Designing a minibinder against a bacterial Rieske domain

A tryptophan on a beta strand is the landmark of this site on a bacterial Rieske domain-containing protein. Near it lie a tyrosine, several charged side chains and a histidine-bearing loop. Every structure and binding outcome here is computed, and none is measured.

Target sequence: MAKWHRTVPVDSFQRAASVQCGKRRIALFKLEDGVYAIDDVCSHEFSLLSEGEVWEGEVYCVKHGSRFDIRTGKVLSLPATKDVRTYEVKVEDGYVYVRC

Starting minibinder, 93 residues: SREEIVERLAEEYEKVLEKKIAEFVAEMKASGEPITELSIYEFQAKLFADIDKQAEKIAKEFGNDKEFVEAYKIKVLKDLFRLLHQLRKKELQ

Computed backbone of the complex, before any changes:
Amino acid sequence: MAKWHRTVPVDSFQRAASVQCGKRRIALFKLEDGVYAIDDVCSHEFSLLSEGEVWEGEVYCVKHGSRFDIRTGKVLSLPATKDVRTYEVKVEDGYVYVRC
Amino acid sequence: SREEIVERLAEEYEKVLEKKIAEFVAEMKASGEPITELSIYEFQAKLFADIDKQAEKIAKEFGNDKEFVEAYKIKVLKDLFRLLHQLRKKELQ
Repeated sequence: MAKWHRTVPVDSFQRAASVQCGKRRIALFKLEDGVYAIDDVCSHEFSLLSEGEVWEGEVYCVKHGSRFDIRTGKVLSLPATKDVRTYEVKVEDGYVYVRC
Repeated sequence: SREEIVERLAEEYEKVLEKKIAEFVAEMKASGEPITELSIYEFQAKLFADIDKQAEKIAKEFGNDKEFVEAYKIKVLKDLFRLLHQLRKKELQ
């Protein structure tokens, strides 16, 4: 059963952070309307989405430019063909919590 | 600094990428073919081959310094994806 995990202080990063929750590596993104969490590993190959370029709520995988919608995890372009998982997020007491 | 040299070299190559993108758009319009995610994917695969060749050239010019060449290639790829984002906004159907 998924549980809330305390991760990093919300003030410890500006745009993106990579955090660990058990076996899952999770990318945190600050967007204009909140903090979002998706799998950090691109669904095409090992590449960290937290290191990718972000424009208009989309992250571009650094290696091959597959795009993902940060809010929904939906894959938007090739070569990736599979969505990434999303995770519930809350900010409480100055920390980012992720339900994983 | 190494970061400044990488950025300057990548900016020079960005102009080559801009030209290739403009040629792609012109070719697609002349042929009447729509610009789609598939056509952009096929086009960027050709650009990856060109970028690999350019990275080999940079490697030879800079003593085969792997960290320098990798930083250069990453910067070029980030610039390419920014240009392709702009292309999508203008042309994607």

The binder's second helix lies along target H64, L78 and P79, while its third crosses target W55 and Y60, between the acidic E53 and E56. Each candidate is made from the current lead, initially this starting design, and compared with it. All edits are to the binder.

The first candidate is F48Y/L92M. F48, on the second helix, rests against target H64, while L92, in the tail, has no lasting contact. Relative to the current lead, the pair makes a poorer predicted binder. Y48 keeps the contact and hydrogen-bonds to the H64 backbone, and M92 stays free, so the contacts do not explain the decline.

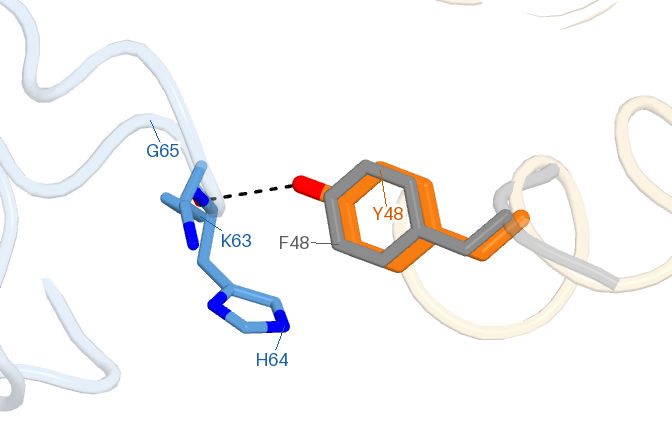
F48Y beside target K63, H64 and G65, with the old side chain gray, the new one orange and the target's residues blue. These views use one predicted model apiece and draw its polar contacts as dashes; a bond that most other predictions lack is treated as absent in the text.

F81L/E91Y edits the third helix, where F81 covers target W55, Y60, V62, H64 and G65, and E91 makes no steady contact. The computed call is favorable, and this becomes the current lead. L81 keeps only W55, Y60 and V62, Y91 stays unengaged, and binder L77 now reaches V62. A smaller hydrophobic residue may let the helix settle better, though neither edit is tested alone.

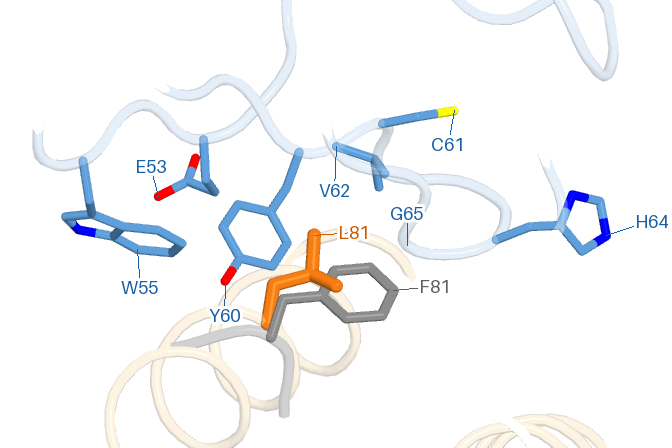
F81L among target W55, Y60, V62, H64 and G65.

In R88Y/K89R, the old R88 hydrogen-bonds to target Y60 and lies against R67 despite their like charges, while K89 forms a salt bridge with target E56. The variant is predicted to bind far worse than the current lead. R89 keeps the bridge and Y88 touches both of its predecessor's neighbors, but the hydrogen bond goes, as does binder K78's contact with V62. A rigid ring may fit less well than flexible arginine, although either edit could be responsible.

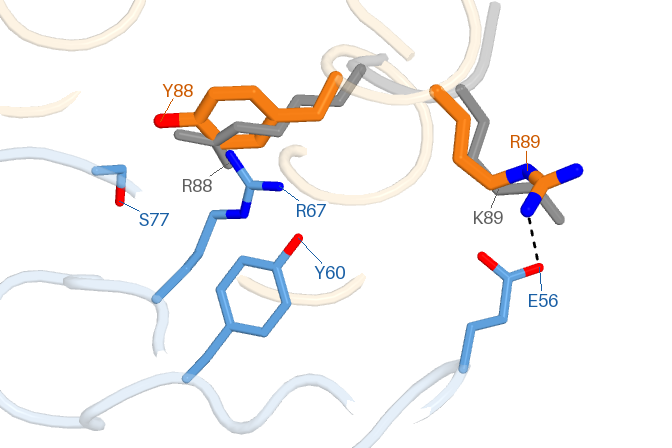
R88Y/K89R with target E56, Y60 and R67.

H85N changes a third-helix histidine that rests on target W55 and Y60 and hydrogen-bonds to E56 and Y60. The edit makes a much poorer predicted binder, with no reliable placement on the target. Asparagine can hydrogen-bond too, but it probably lacks the reach and ring surface to do both of histidine's jobs.

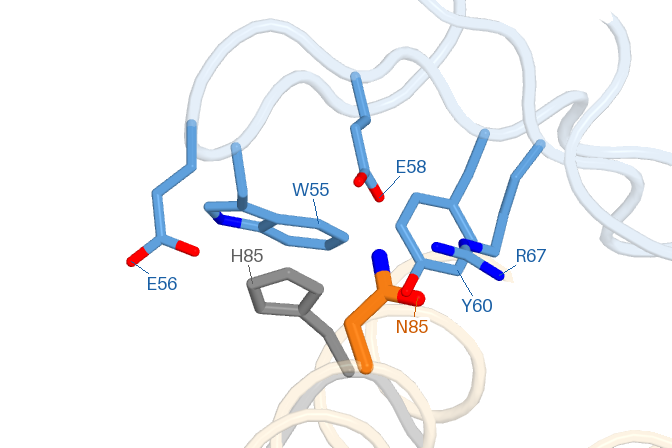
H85N, laid onto the earlier design's pose, near target W55, E56 and Y60.

Q44T shortens a second-helix glutamine that hydrogen-bonds to the backbone of target H64. The computed call is neutral, and the current lead stays. T44 makes no lasting contact, binder L81 gains one with E53, and binder H85 and K89 each lose an interaction with E56. The glutamine's hydrogen bond therefore appears dispensable.

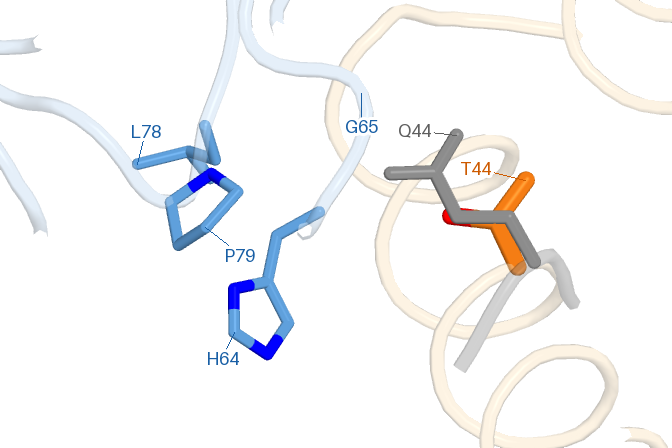
Q44T beside target H64 and G65.

A45K/F48Y/E61L makes three edits on the second helix. Of the old residues only F48 touches the target, at H64. The variant is predicted to bind better and becomes the current lead. Y48 now lies against target K63 and H64 and hydrogen-bonds to the backbone of V62 and G65, while K45 and L61 make no steady contact. Tying down that loop plausibly helps, but F48Y also appeared in a poorer candidate with a different hydrogen bond, so its value may depend on the surrounding edits.

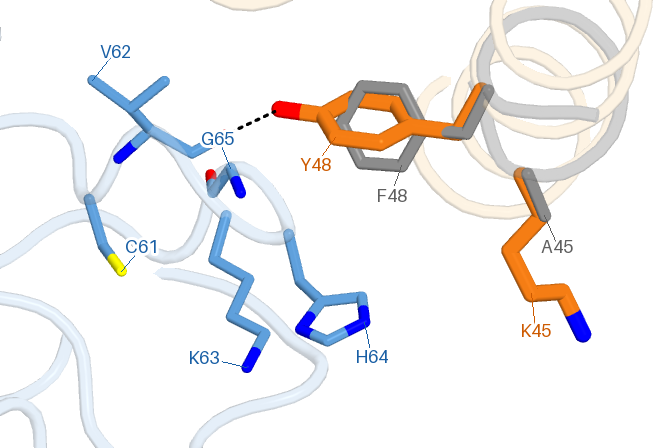
F48Y and A45K near the target stretch from C61 to G65.

Y41F/R88A removes the hydroxyl from Y41, which leans on target L78 and P79, and cuts back R88, the neighbor of target Y60 and R67. The pair makes a far poorer predicted binder, whose position is uncertain. Since phenylalanine keeps the ring, losing the long arginine is the more obvious suspect, but the two are not separated.

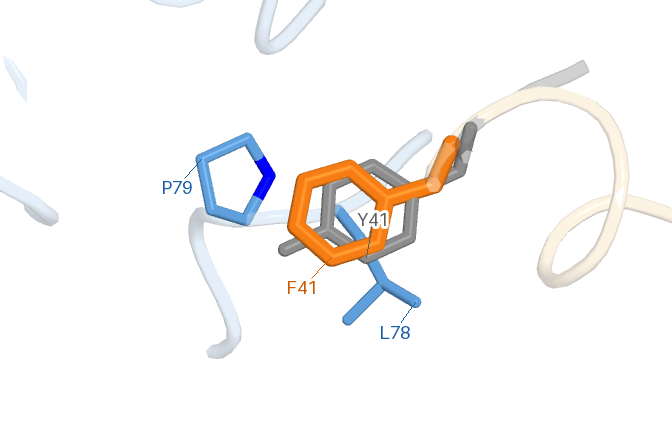
Y41F beside target L78 and P79.

L81I exchanges the leucine on target W55, Y60 and V62 for its isomer. The computed call is strongly unfavorable. I81 keeps those contacts and adds E53, yet the hydrogen bonds from binder H85 to E56 and binder R88 to Y60 disappear. Isoleucine branches closer to the backbone, which may nudge the helix out of position.

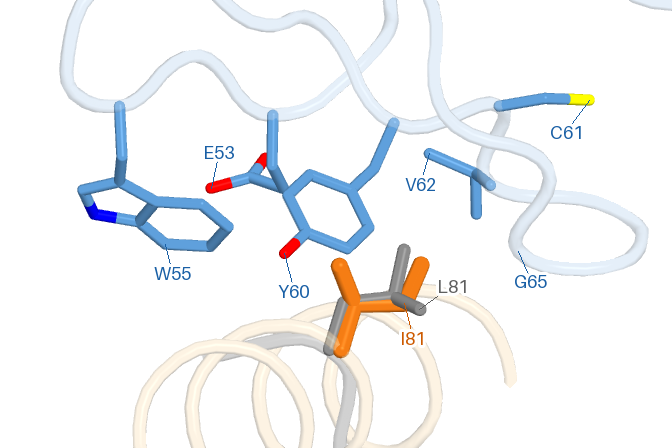
L81I among target E53, W55, Y60 and V62.

Y41I/L81Y/R88L alters the residues facing three target areas: L78 and P79, the W55 patch, and Y60 and R67. The variant is predicted to bind far worse than the current lead, and no dependable complex emerges. Losing a ring at 41, adding bulk at 81 and removing polarity at 88 could each contribute.

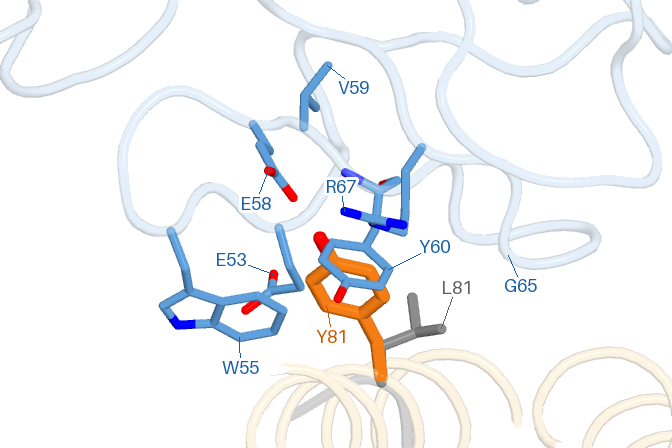
L81Y, laid onto the earlier design's pose, near target W55, Y60 and G65.

Y48S/K89N replaces the tyrosine holding the target loop from V62 to G65 and the lysine paired with target E56. Together they make a much poorer predicted binder. S48 loses hold of the loop, N89 only grazes E56, and binder L77 leaves V62. Both replacements are probably too short, and asparagine has no charge for a salt bridge.

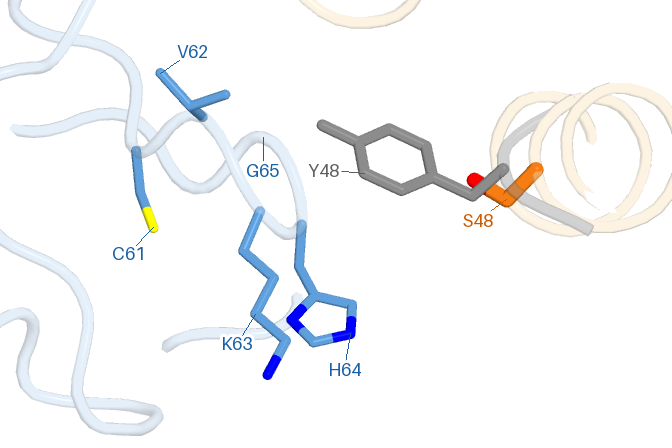
Y48S beside target V62, K63, H64 and G65.

K78R/R88D involves binder K78, which touches target V62 and forms a salt bridge with E53, and again R88, beside Y60 and R67. The computed call is strongly unfavorable, with no trustworthy pose. Aspartate might seem a natural partner for R67, but it may be too short and adds negative charge near an acidic surface. The bulkier tip of R78 could also matter.

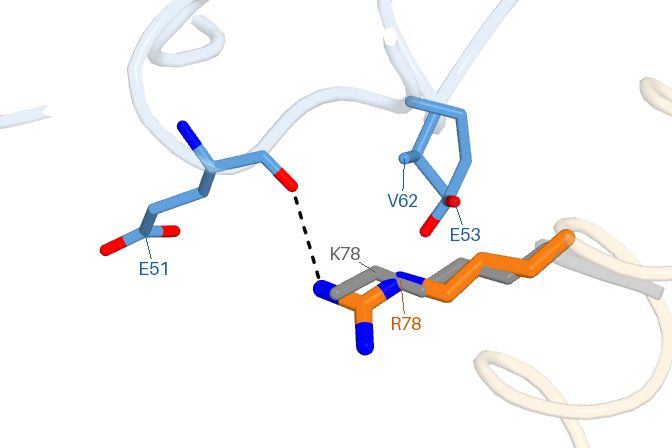
K78R with target E51, E53 and V62.

E12K/Y41S/L81F changes E12, a first-helix residue without lasting target contact, along with Y41 on target L78 and P79 and L81 on the W55 patch. The variant is predicted to bind far worse and cannot be placed reliably. Phenylalanine at 81 was accommodated in the starting design, so suspicion leans toward serine leaving L78 and P79 uncovered, without clearing the other edits.

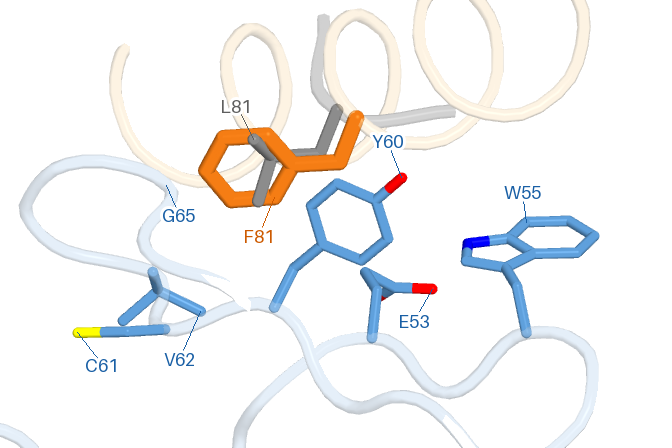
L81F among target W55, Y60, V62 and G65.

In E37I/L77H/L81Q, binder E37 forms a salt bridge with target R67, binder L77 touches V62, and L81 meets W55, Y60 and V62. The edits make a far poorer predicted binder with an unresolved pose. They put a greasy residue opposite a charge and polar ones on a hydrophobic patch, and any of these mismatches could be costly.

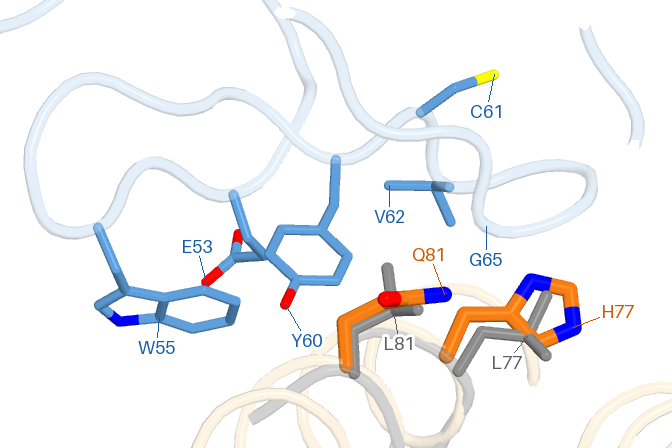
L81Q and L77H, laid onto the earlier design's pose, near target W55, Y60 and V62.

Q44L returns to the glutamine bonded to the backbone of target H64. The computed call is strongly unfavorable. L44 merely brushes H64 and G65. Threonine gave up the same hydrogen bond without evident cost in an earlier lead, so the likelier problem is a bulky nonpolar group beside polar backbone.

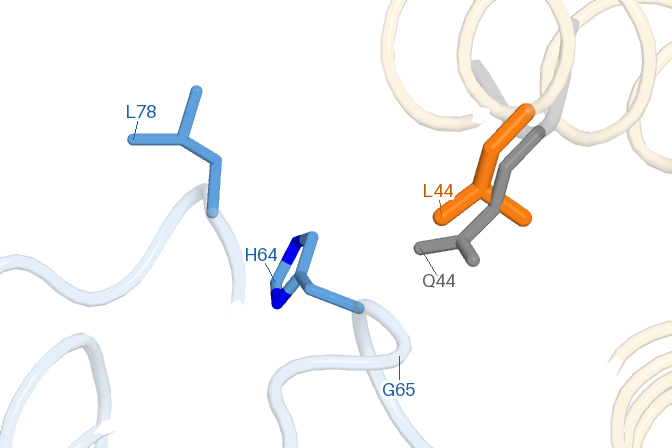
Q44L near target H64, G65 and L78.

R82D/R88M replaces two third-helix arginines, R82 lying on target W55 and R88 beside Y60 and R67. The variant is predicted to bind far worse, with no convincing placement. Aspartate would cover little of the tryptophan and could repel nearby glutamates, while methionine keeps length but loses arginine's polar tip. Their shares of the loss are unknown.

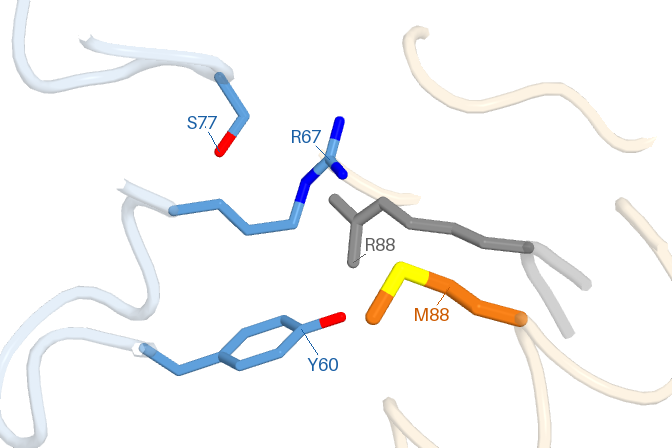
R88M with target Y60, R67 and S77.

L81Y, now on its own, enlarges the leucine on target W55, Y60 and V62. It makes a much poorer predicted binder. Y81 keeps those contacts and hydrogen-bonds to the backbone of V62 and G65, while binder Y48 loses these same bonds and its K63 contact, bonding to the H64 backbone instead. The two tyrosines seem to compete for one site.

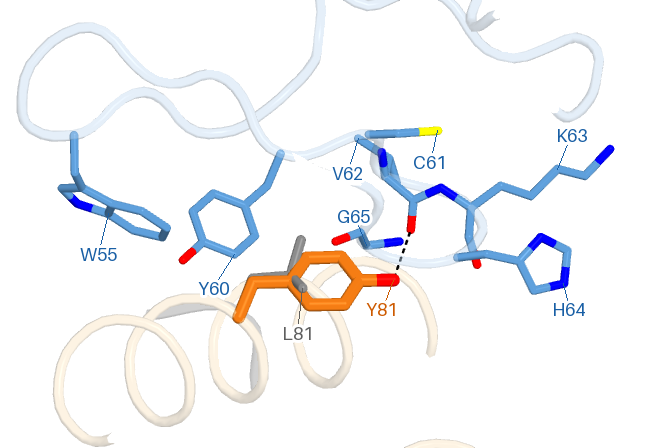
L81Y beside target W55, Y60, V62 and G65.

E42H changes a second-helix glutamate with no steady target contact. The computed call is favorable, and this becomes the current lead. H42 has no lasting contact either, so the contacts offer no explanation. Removing a negative charge near a rather acidic site might help, but that is conjecture.

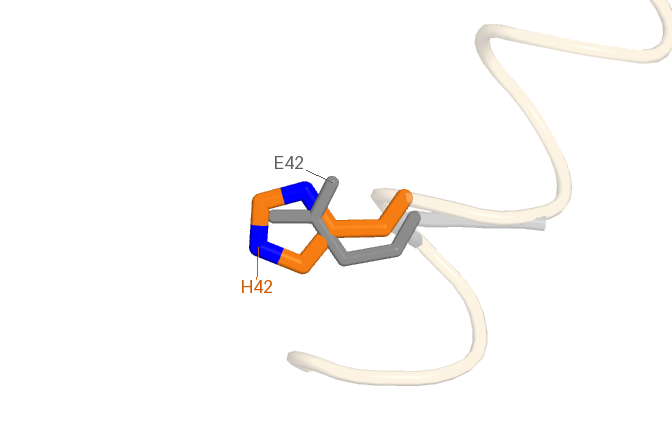
E42H, with no target residue close enough to be drawn.

This lead is the best design overall, carrying E42H/A45K/F48Y/E61L/F81L/E91Y. It is predicted to bind far better than the starting design, and its interface is modelled with confidence.

Final sequence: SREEIVERLAEEYEKVLEKKIAEFVAEMKASGEPITELSIYHFQKKLYADIDKQAEKIAKLFGNDKEFVEAYKIKVLKDLLRLLHQLRKKYLQ

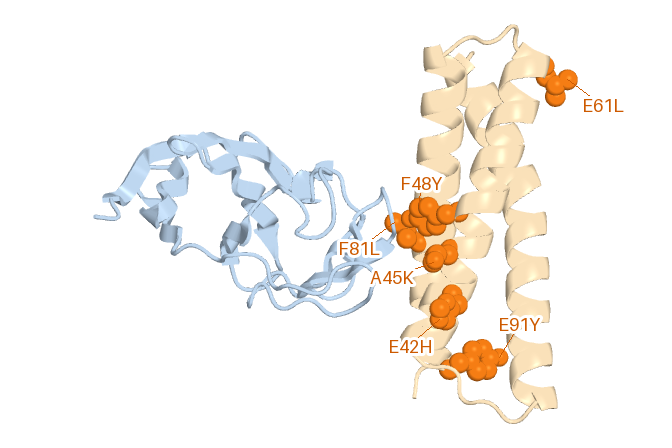
The final complex, with the target pale blue, the binder pale orange and the side chains that differ from the start as orange spheres.

The predictions favor a binder centered on target W55, Y60 and V62, with leucine at binder position 81 and histidine at 85 combining ring contact with hydrogen bonds. Single edits support these two most directly, arguing against isoleucine or tyrosine at 81 and asparagine at 85. Position 44 accepts polar glutamine or threonine, but not leucine. Histidine is preferred to glutamate at 42, for no evident structural reason.

Evidence for the rest comes from combined edits. It favors tyrosine at binder 48, in the right setting, to hold the backbone of target V62 and G65, tyrosine at 41 over L78 and P79, leucine at 77 against V62, and arginine at 82 along W55. Around the edge, binder K78, K89 and E37 complement target E53, E56 and R67. Every candidate replacing binder R88 is predicted to bind far worse, so it is worth keeping despite the like charge beside it. The things to avoid are polar residues on the hydrophobic center, short replacements for the long charged side chains, and a second tyrosine competing for the loop backbone.